Tuning a minibinder against deoxycytidine triphosphate deaminase

The starting design is a 79-residue helical minibinder that lies across loops and strands of its target, deoxycytidine triphosphate deaminase (dUMP-forming). Every structure described here, and every gain, loss or tie, is computed rather than measured.

Target: MILSAQSIRVRGIFSPFNDRTVAYGMTFGLGPAGYDVRIAETLTLASGQAALASTIEHFDMPDDLLGHVADKSTWARRFLAVQNTIIEPGWKGFLTLELSNHGGEAIEIIAGMPIAQIILHQLDQPTERPYAGKYQDQRRGAVPAILENAQVDLEDLLAAGGVR

Starting binder: QSRPVILDAVGKFLSKIQSPEQIERLLKMTGMSREELYEENLEFAKELVEDEELARATFERNGIEGFEENMEDIRKALQ

Backbone model:
Amino acid sequence: MILSAQSIRVRGIFSPFNDRTVAYGMTFGLGPAGYDVRIAETLTLASGQAALASTIEHFDMPDDLLGHVADKSTWARRFLAVQNTIIEPGWKGFLTLELSNHGGEAIEIIAGMPIAQIILHQLDQPTERPYAGKYQDQRRGAVPAILENAQVDLEDLLAAGGVR
Amino acid sequence: QSRPVILDAVGKFLSKIQSPEQIERLLKMTGMSREELYEENLEFAKELVEDEELARATFERNGIEGFEENMEDIRKALQ
Repeated sequence: MILSAQSIRVRGIFSPFNDRTVAYGMTFGLGPAGYDVRIAETLTLASGQAALASTIEHFDMPDDLLGHVADKSTWARRFLAVQNTIIEPGWKGFLTLELSNHGGEAIEIIAGMPIAQIILHQLDQPTERPYAGKYQDQRRGAVPAILENAQVDLEDLLAAGGVR
Repeated sequence: QSRPVILDAVGKFLSKIQSPEQIERLLKMTGMSREELYEENLEFAKELVEDEELARATFERNGIEGFEENMEDIRKALQ
């Protein structure tokens, strides 16, 4: 089951929490059956460029809900894609977003813009296996994949490889 | 403060995040006037004034220097 607005409101998942409003011509905060989150970074994505970003909101995922990242139509119509990743039950932290510009023109994004929506799925029962991985309590800012002996962010990797 | 003074302060803050060229592209992309963009950013600026932890994280995350000066300018403009 997908959580409705009133169910999301009482769960204490998102901090700060905003009722439904509009920013930059896009819905932001609590929607009918999801929650629109905002980007924490100002960035320009050139045509074909991918980048990591993060949410302003902190997530406190309970053991009985799974989160799903979904695109906002306004950005999708400009060919900005967000990876539709899973947000595990029991995870806490600031979410890393993976953005890609599939269009022919650069995309300008500023901190505070609505960027993605979160759909919350009710599990059939609370999981006995809540998230306990290395991204638990993820701090503000995007976190690249953790390599054993290197600290490499996605921008450095993309620049070194000549990826678009 | 009067509306033009408030929007000028917000415009100065936004210019520290993006170059004038980036702002012009954003206006073209969204179809907003400069004043509309600044009004939208004003609501975010008010949030930063009320939440110092968020404000510091925003400056740190985006590499913006002069936190105390910028926040003081915004506070004065909003009074």

The binder's second helix sets Leu26 against target Ile110 and Met113, and Met29 against target Trp75. Its third helix lines target Tyr24 and pairs Glu47 with target Arg38, while its fourth brings Arg61 and Asn62 to the target loop spanning Ala40 to Thr42.

Trial 1. Would you expect L37K and F44W to loosen the binder's hold?

Prediction: Yes, greatly. Binder Leu37 rests on target Tyr24, and binder Phe44 on target Ile56, Ala111 and Gly112, but the variant has no reliable placement. A charge beside the tyrosine or an oversized ring on the nonpolar patch could be responsible.

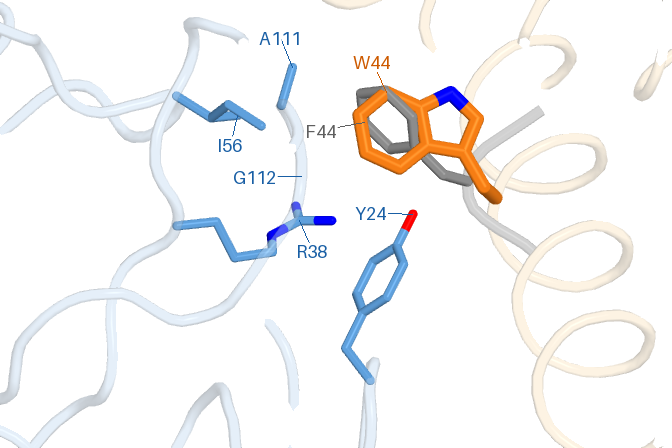
F44W near target Ile56, Ala111 and Gly112, with the old side chain gray, the new one orange and target residues blue. These views use one predicted model apiece and draw its polar contacts as dashes; the text counts only contacts that most of the models share.

Trial 2. Consider Q22A with E47K. Do they raise, lower or preserve binding?

Prediction: They lower it sharply. Binder Gln22 can no longer offer its hydrogen bond to target Thr44, and lysine reverses the charge facing target Arg38. Either change may explain why no convincing complex forms.

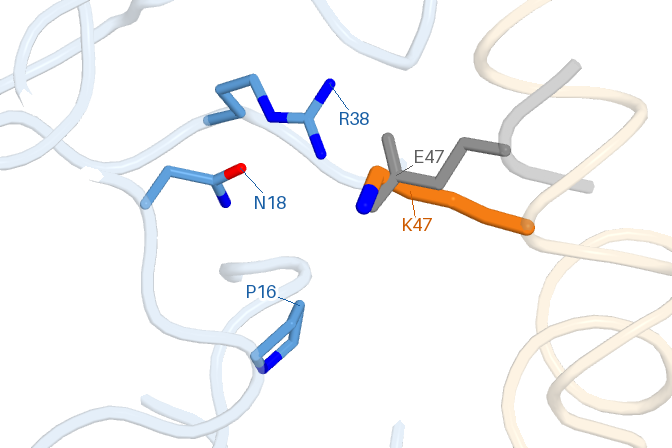
E47K with target Pro16, Asn18 and Arg38.

Trial 3. Would N62F likely compromise the hold?

Prediction: Yes, severely. Binder Asn62 hydrogen-bonds to the backbone of target Ala40 and Thr42. A phenyl ring cannot do this and needs more room, which probably explains why the binder's position becomes uncertain.

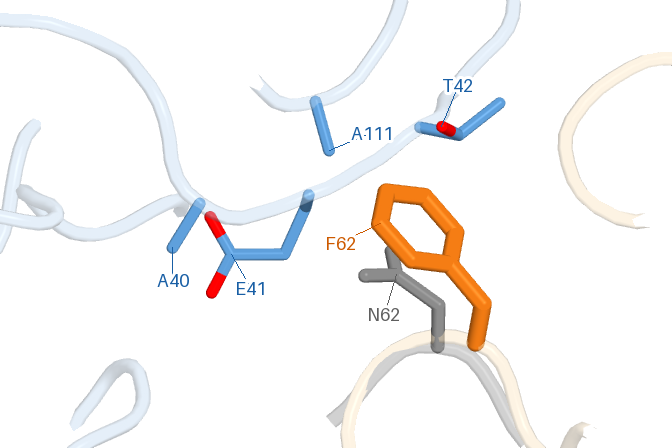
N62F laid onto the earlier pose, beside target Ala40, Glu41 and Thr42.

Trial 4. If the N70R variant were built, would it beat the starting design?

Prediction: Most likely, yes, and it becomes the running best. Neither residue at this fifth-helix position steadily touches the target. Elsewhere, binder Arg61 gains contact with target Arg140 and binder Gln22 loses its bond to target Thr44, shifts that do not clearly explain the gain.

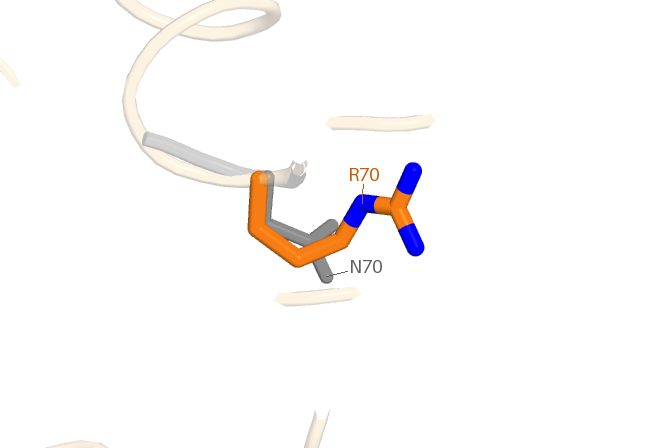
N70R, with no target residue close enough to draw.

Trial 5. Would you expect S15H to loosen the hold?

Prediction: No, it is about unchanged, and the mutation is not kept. Histidine reaches from the first helix to target Ile110 and Ala111, where serine has no lasting contact, while binder Arg61 leaves target Arg140. An added contact need not bring a net benefit.

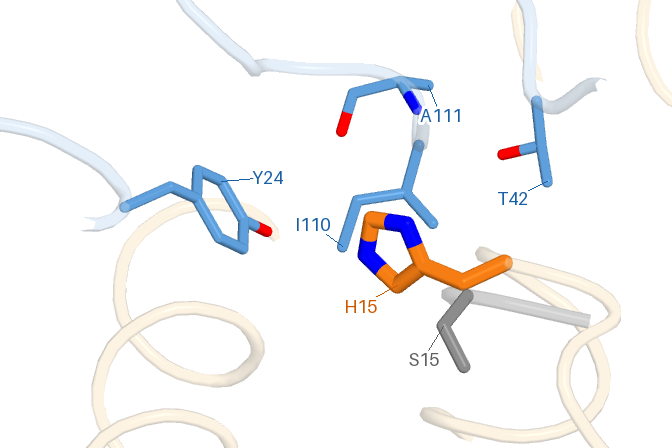
S15H near target Ile110 and Ala111.

Trial 6. Consider Q22S, L26F and R61M. Does binding rise, fall or hold steady?

Prediction: It falls. Binder Ser22 only grazes target Glu108, while binder Phe26 keeps leucine's partners. Binder Met61 stays against target Glu41 but gives up arginine's salt bridge to it, along with hydrogen bonds to target Ser54 and Thr55. These polar losses are a plausible cause, though not isolated.

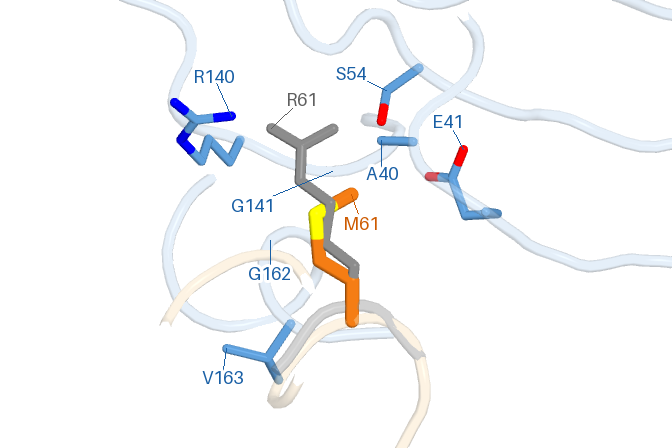
R61M among target Glu41, Ser54 and Arg140.

Trial 7. Are I17Y and Q22K likely to compromise the hold?

Prediction: Yes, badly. In the running best, binder Ile17 has no steady partner and binder Gln22 leans on target Glu108. Lysine might seem suited to that acid, yet the variant finds no dependable fit, and the contacts do not reveal why.

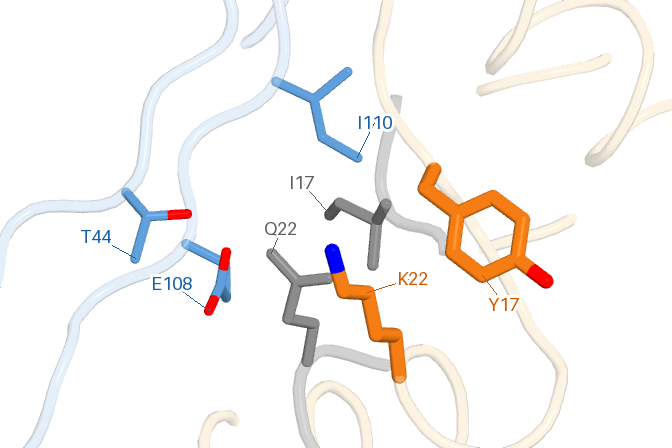
Q22K and I17Y laid onto the earlier pose, near target Thr44, Glu108 and Ile110.

Trial 8. Would a variant with R25K, L26M and R61E outbind the running best?

Prediction: Probably not; it would fall short. Binder Lys25 stays positive but loses arginine's salt bridge to target Glu108, while binder Met26 preserves the existing packing. Binder Glu61 bonds to the backbone of target Gly141 but sits near target Glu41. The lost bridge and repulsion between acids may both contribute.

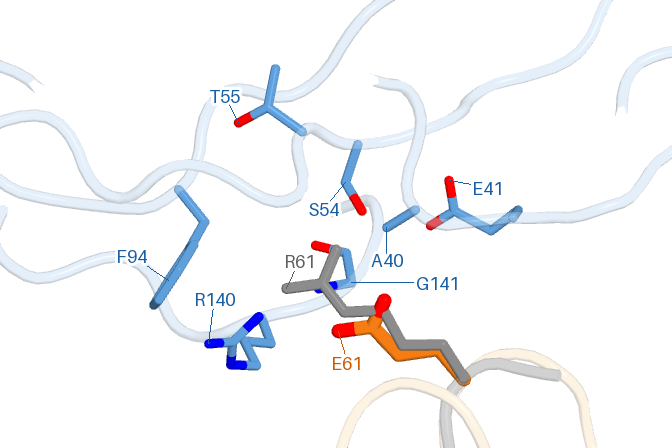
R61E among target Glu41, Arg140 and Gly141.

Trial 9. Should K28R, E40A and A57T loosen the hold?

Prediction: No, it stays much the same, and none is kept. Binder Arg28 gains a salt bridge to target Glu105 but approaches the like charge of target Arg78. Binder Ala40 still touches target Tyr24 without bonding to its backbone, and binder Thr57 loses alanine's contact with target Arg140. Gains and losses may cancel.

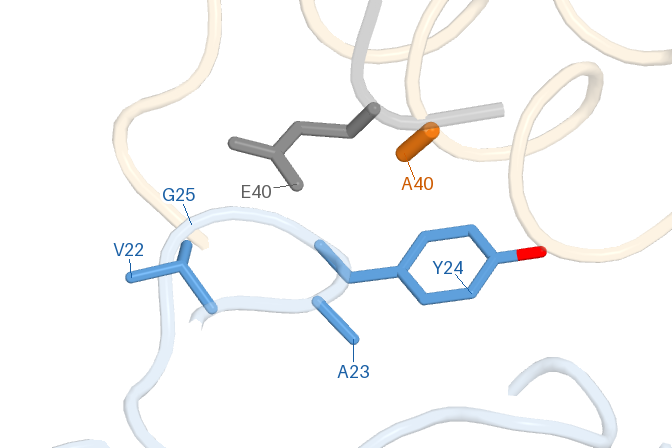
E40A beside target Ala23 and Tyr24.

Trial 10. Take R25L with M32Y. Do they raise, lower or preserve binding?

Prediction: They lower it greatly. Leucine removes the salt bridge to target Glu108, and tyrosine replaces a flexible loop methionine that lies against target Tyr24. With no trustworthy arrangement for the variant, lost charge and added bulk both remain suspects.

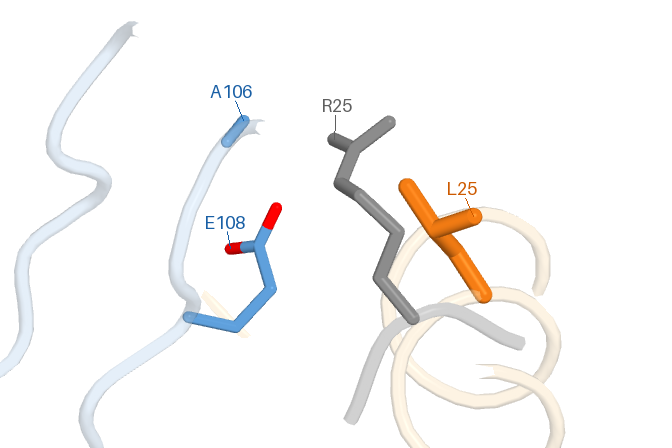
R25L laid onto the earlier pose, near target Ala106 and Glu108.

Trial 11. Would E40M likely compromise the hold?

Prediction: Yes, drastically. Binder Glu40 lies against target Ala23 and bonds to the backbone of target Tyr24; with methionine, no clear docking emerges. Alanine also lacks that bond and is tolerated in trial 9, so the trouble may be a long nonpolar side chain beside polar backbone.

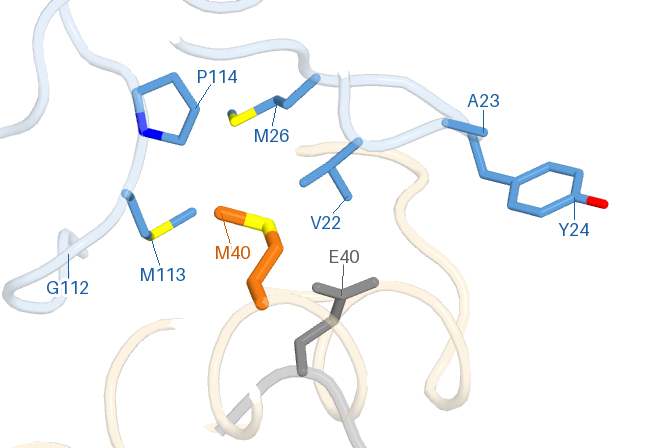
E40M near target Ala23, Tyr24 and Met113.

Trial 12. If built, would a variant with E40S, N41Q and R61Q beat the running best?

Prediction: Most likely, yes, and all three join N70R. Binder Ser40 keeps the backbone bond to target Tyr24, while binder Gln41 packs against that tyrosine in place of asparagine's hydrogen bond. Binder Gln61 hydrogen-bonds to target Glu41 and Ser54 without putting a positive charge beside target Arg140. That relief may help, but no single mutation can take the credit.

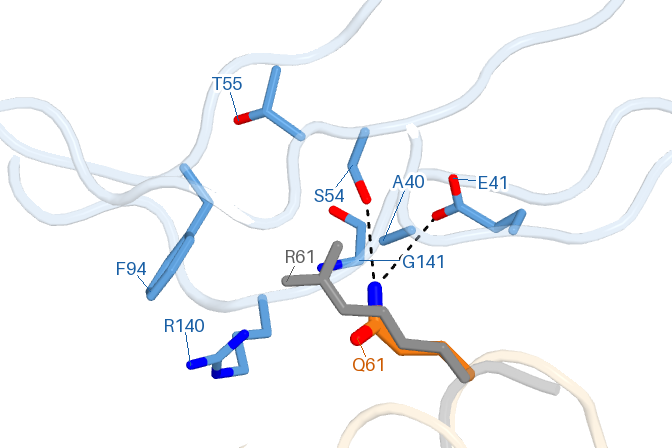
R61Q among target Glu41, Ser54 and Arg140.

Trial 13. Would you expect M29A and N62E to loosen the hold?

Prediction: Yes, it loosens. Binder Ala29 retains a backbone hydrogen bond with target Arg78 but sheds methionine's packing, including against target Trp75 and Ile107. Binder Glu62 bonds to target Thr42 but no longer to target Ala40. Either loss could outweigh the new contact between binder Thr30 and target Trp75.

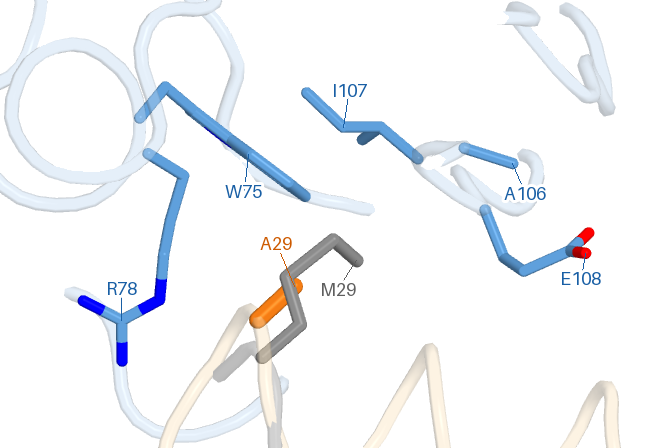
M29A near target Trp75, Arg78 and Ile107.

Trial 14. Consider S40E with A45L. Do they raise, lower or preserve binding?

Prediction: They raise it, and both are carried forward. Restored binder Glu40 keeps the bond to target Tyr24 and again reaches target Ala23. Binder Gln22, Gln41 and Asn62 gain hydrogen bonds to target Thr44, Tyr24 and Thr42, respectively. Binder Leu45, like alanine, has no steady target contact; it may firm up the fold, though its share is unknown.

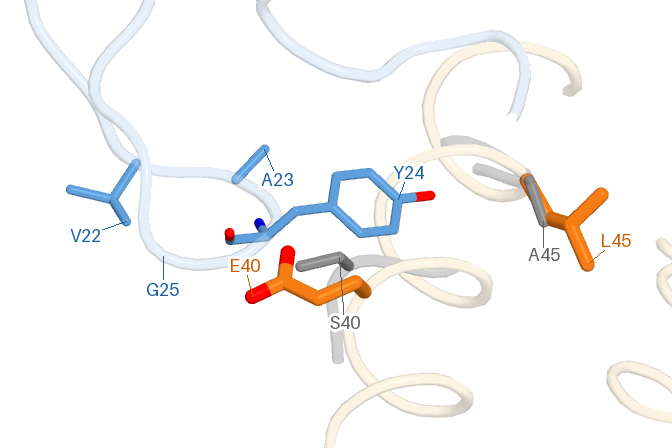
S40E and A45L, with target Val22 through Gly25.

Trial 15. Would D73E likely compromise the hold?

Prediction: Unlikely; the hold would probably tighten, and this becomes the running best. The mutation lengthens a fifth-helix acid by one carbon. Neither version steadily meets the target, so the contacts leave the gain unexplained.

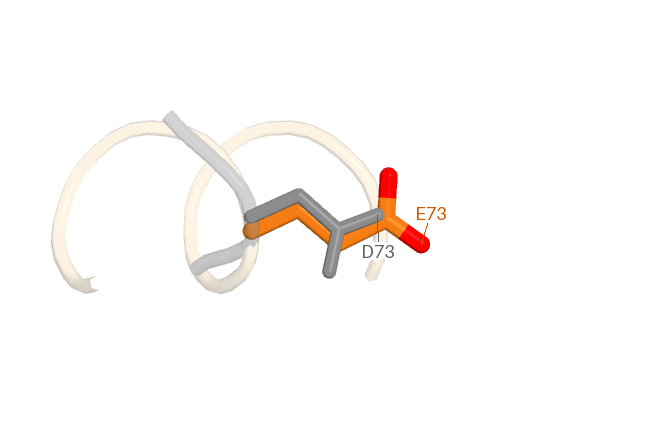
D73E, with no target residue near enough to show.

Trial 16. Would a variant with I17P, E47R and Q61E beat the running best?

Prediction: Probably not; it would fall far short. Proline may disrupt the first helix where binder Ile17 meets target Thr42 and Ile110. Binder Arg47 and Glu61 would face like charges at target Arg38 and Glu41, replacing a salt bridge and a hydrogen bond. Any of these could explain the lack of a credible complex.

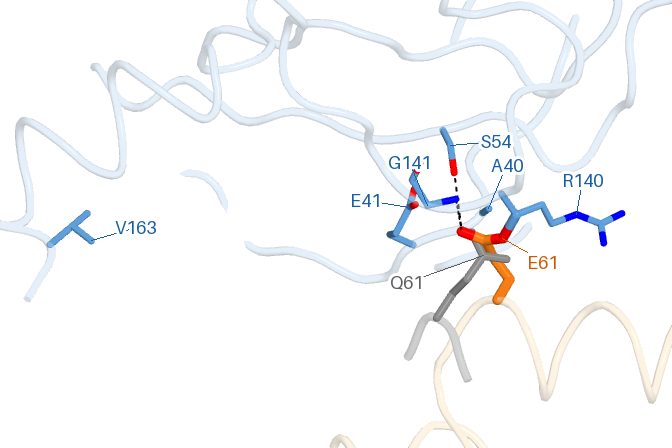
Q61E among target Glu41, Ser54 and Arg140.

The overall best is the design from trial 15, carrying N41Q, A45L, R61Q, N70R and D73E. It has a confidently modelled interface and is predicted to bind far better than the start.

Final binder: QSRPVILDAVGKFLSKIQSPEQIERLLKMTGMSREELYEEQLEFLKELVEDEELARATFEQNGIEGFEERMEEIRKALQ

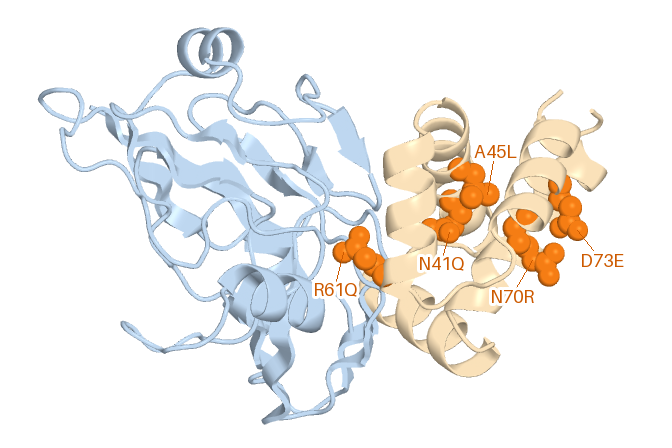
The whole final complex, target pale blue and binder pale orange, with side chains that differ from the start as orange spheres.

What does this target want from a binder? The predictions favor nonpolar packing from binder Met29 on target Trp75 and Ile107, binder Met32 and Leu37 on target Tyr24, and binder Phe44 on target Ile56. Around these they favor opposite charges, with binder Arg25 facing target Glu108 and binder Glu47 facing target Arg38, and hydrogen-bonding amides at binder positions 22, 41, 61 and 62. Most of this rests on combined mutations.

Single mutations give the clearest support to binder Glu40 and Asn62, which bond to target backbone, and to binder Arg70 and Glu73, which help without steady contact. Small residues also appear tolerable at binder position 40. The predictions favor avoiding large nonpolar side chains at binder positions 40 and 62 and, less certainly, a positive charge at 47 or an acid at 61.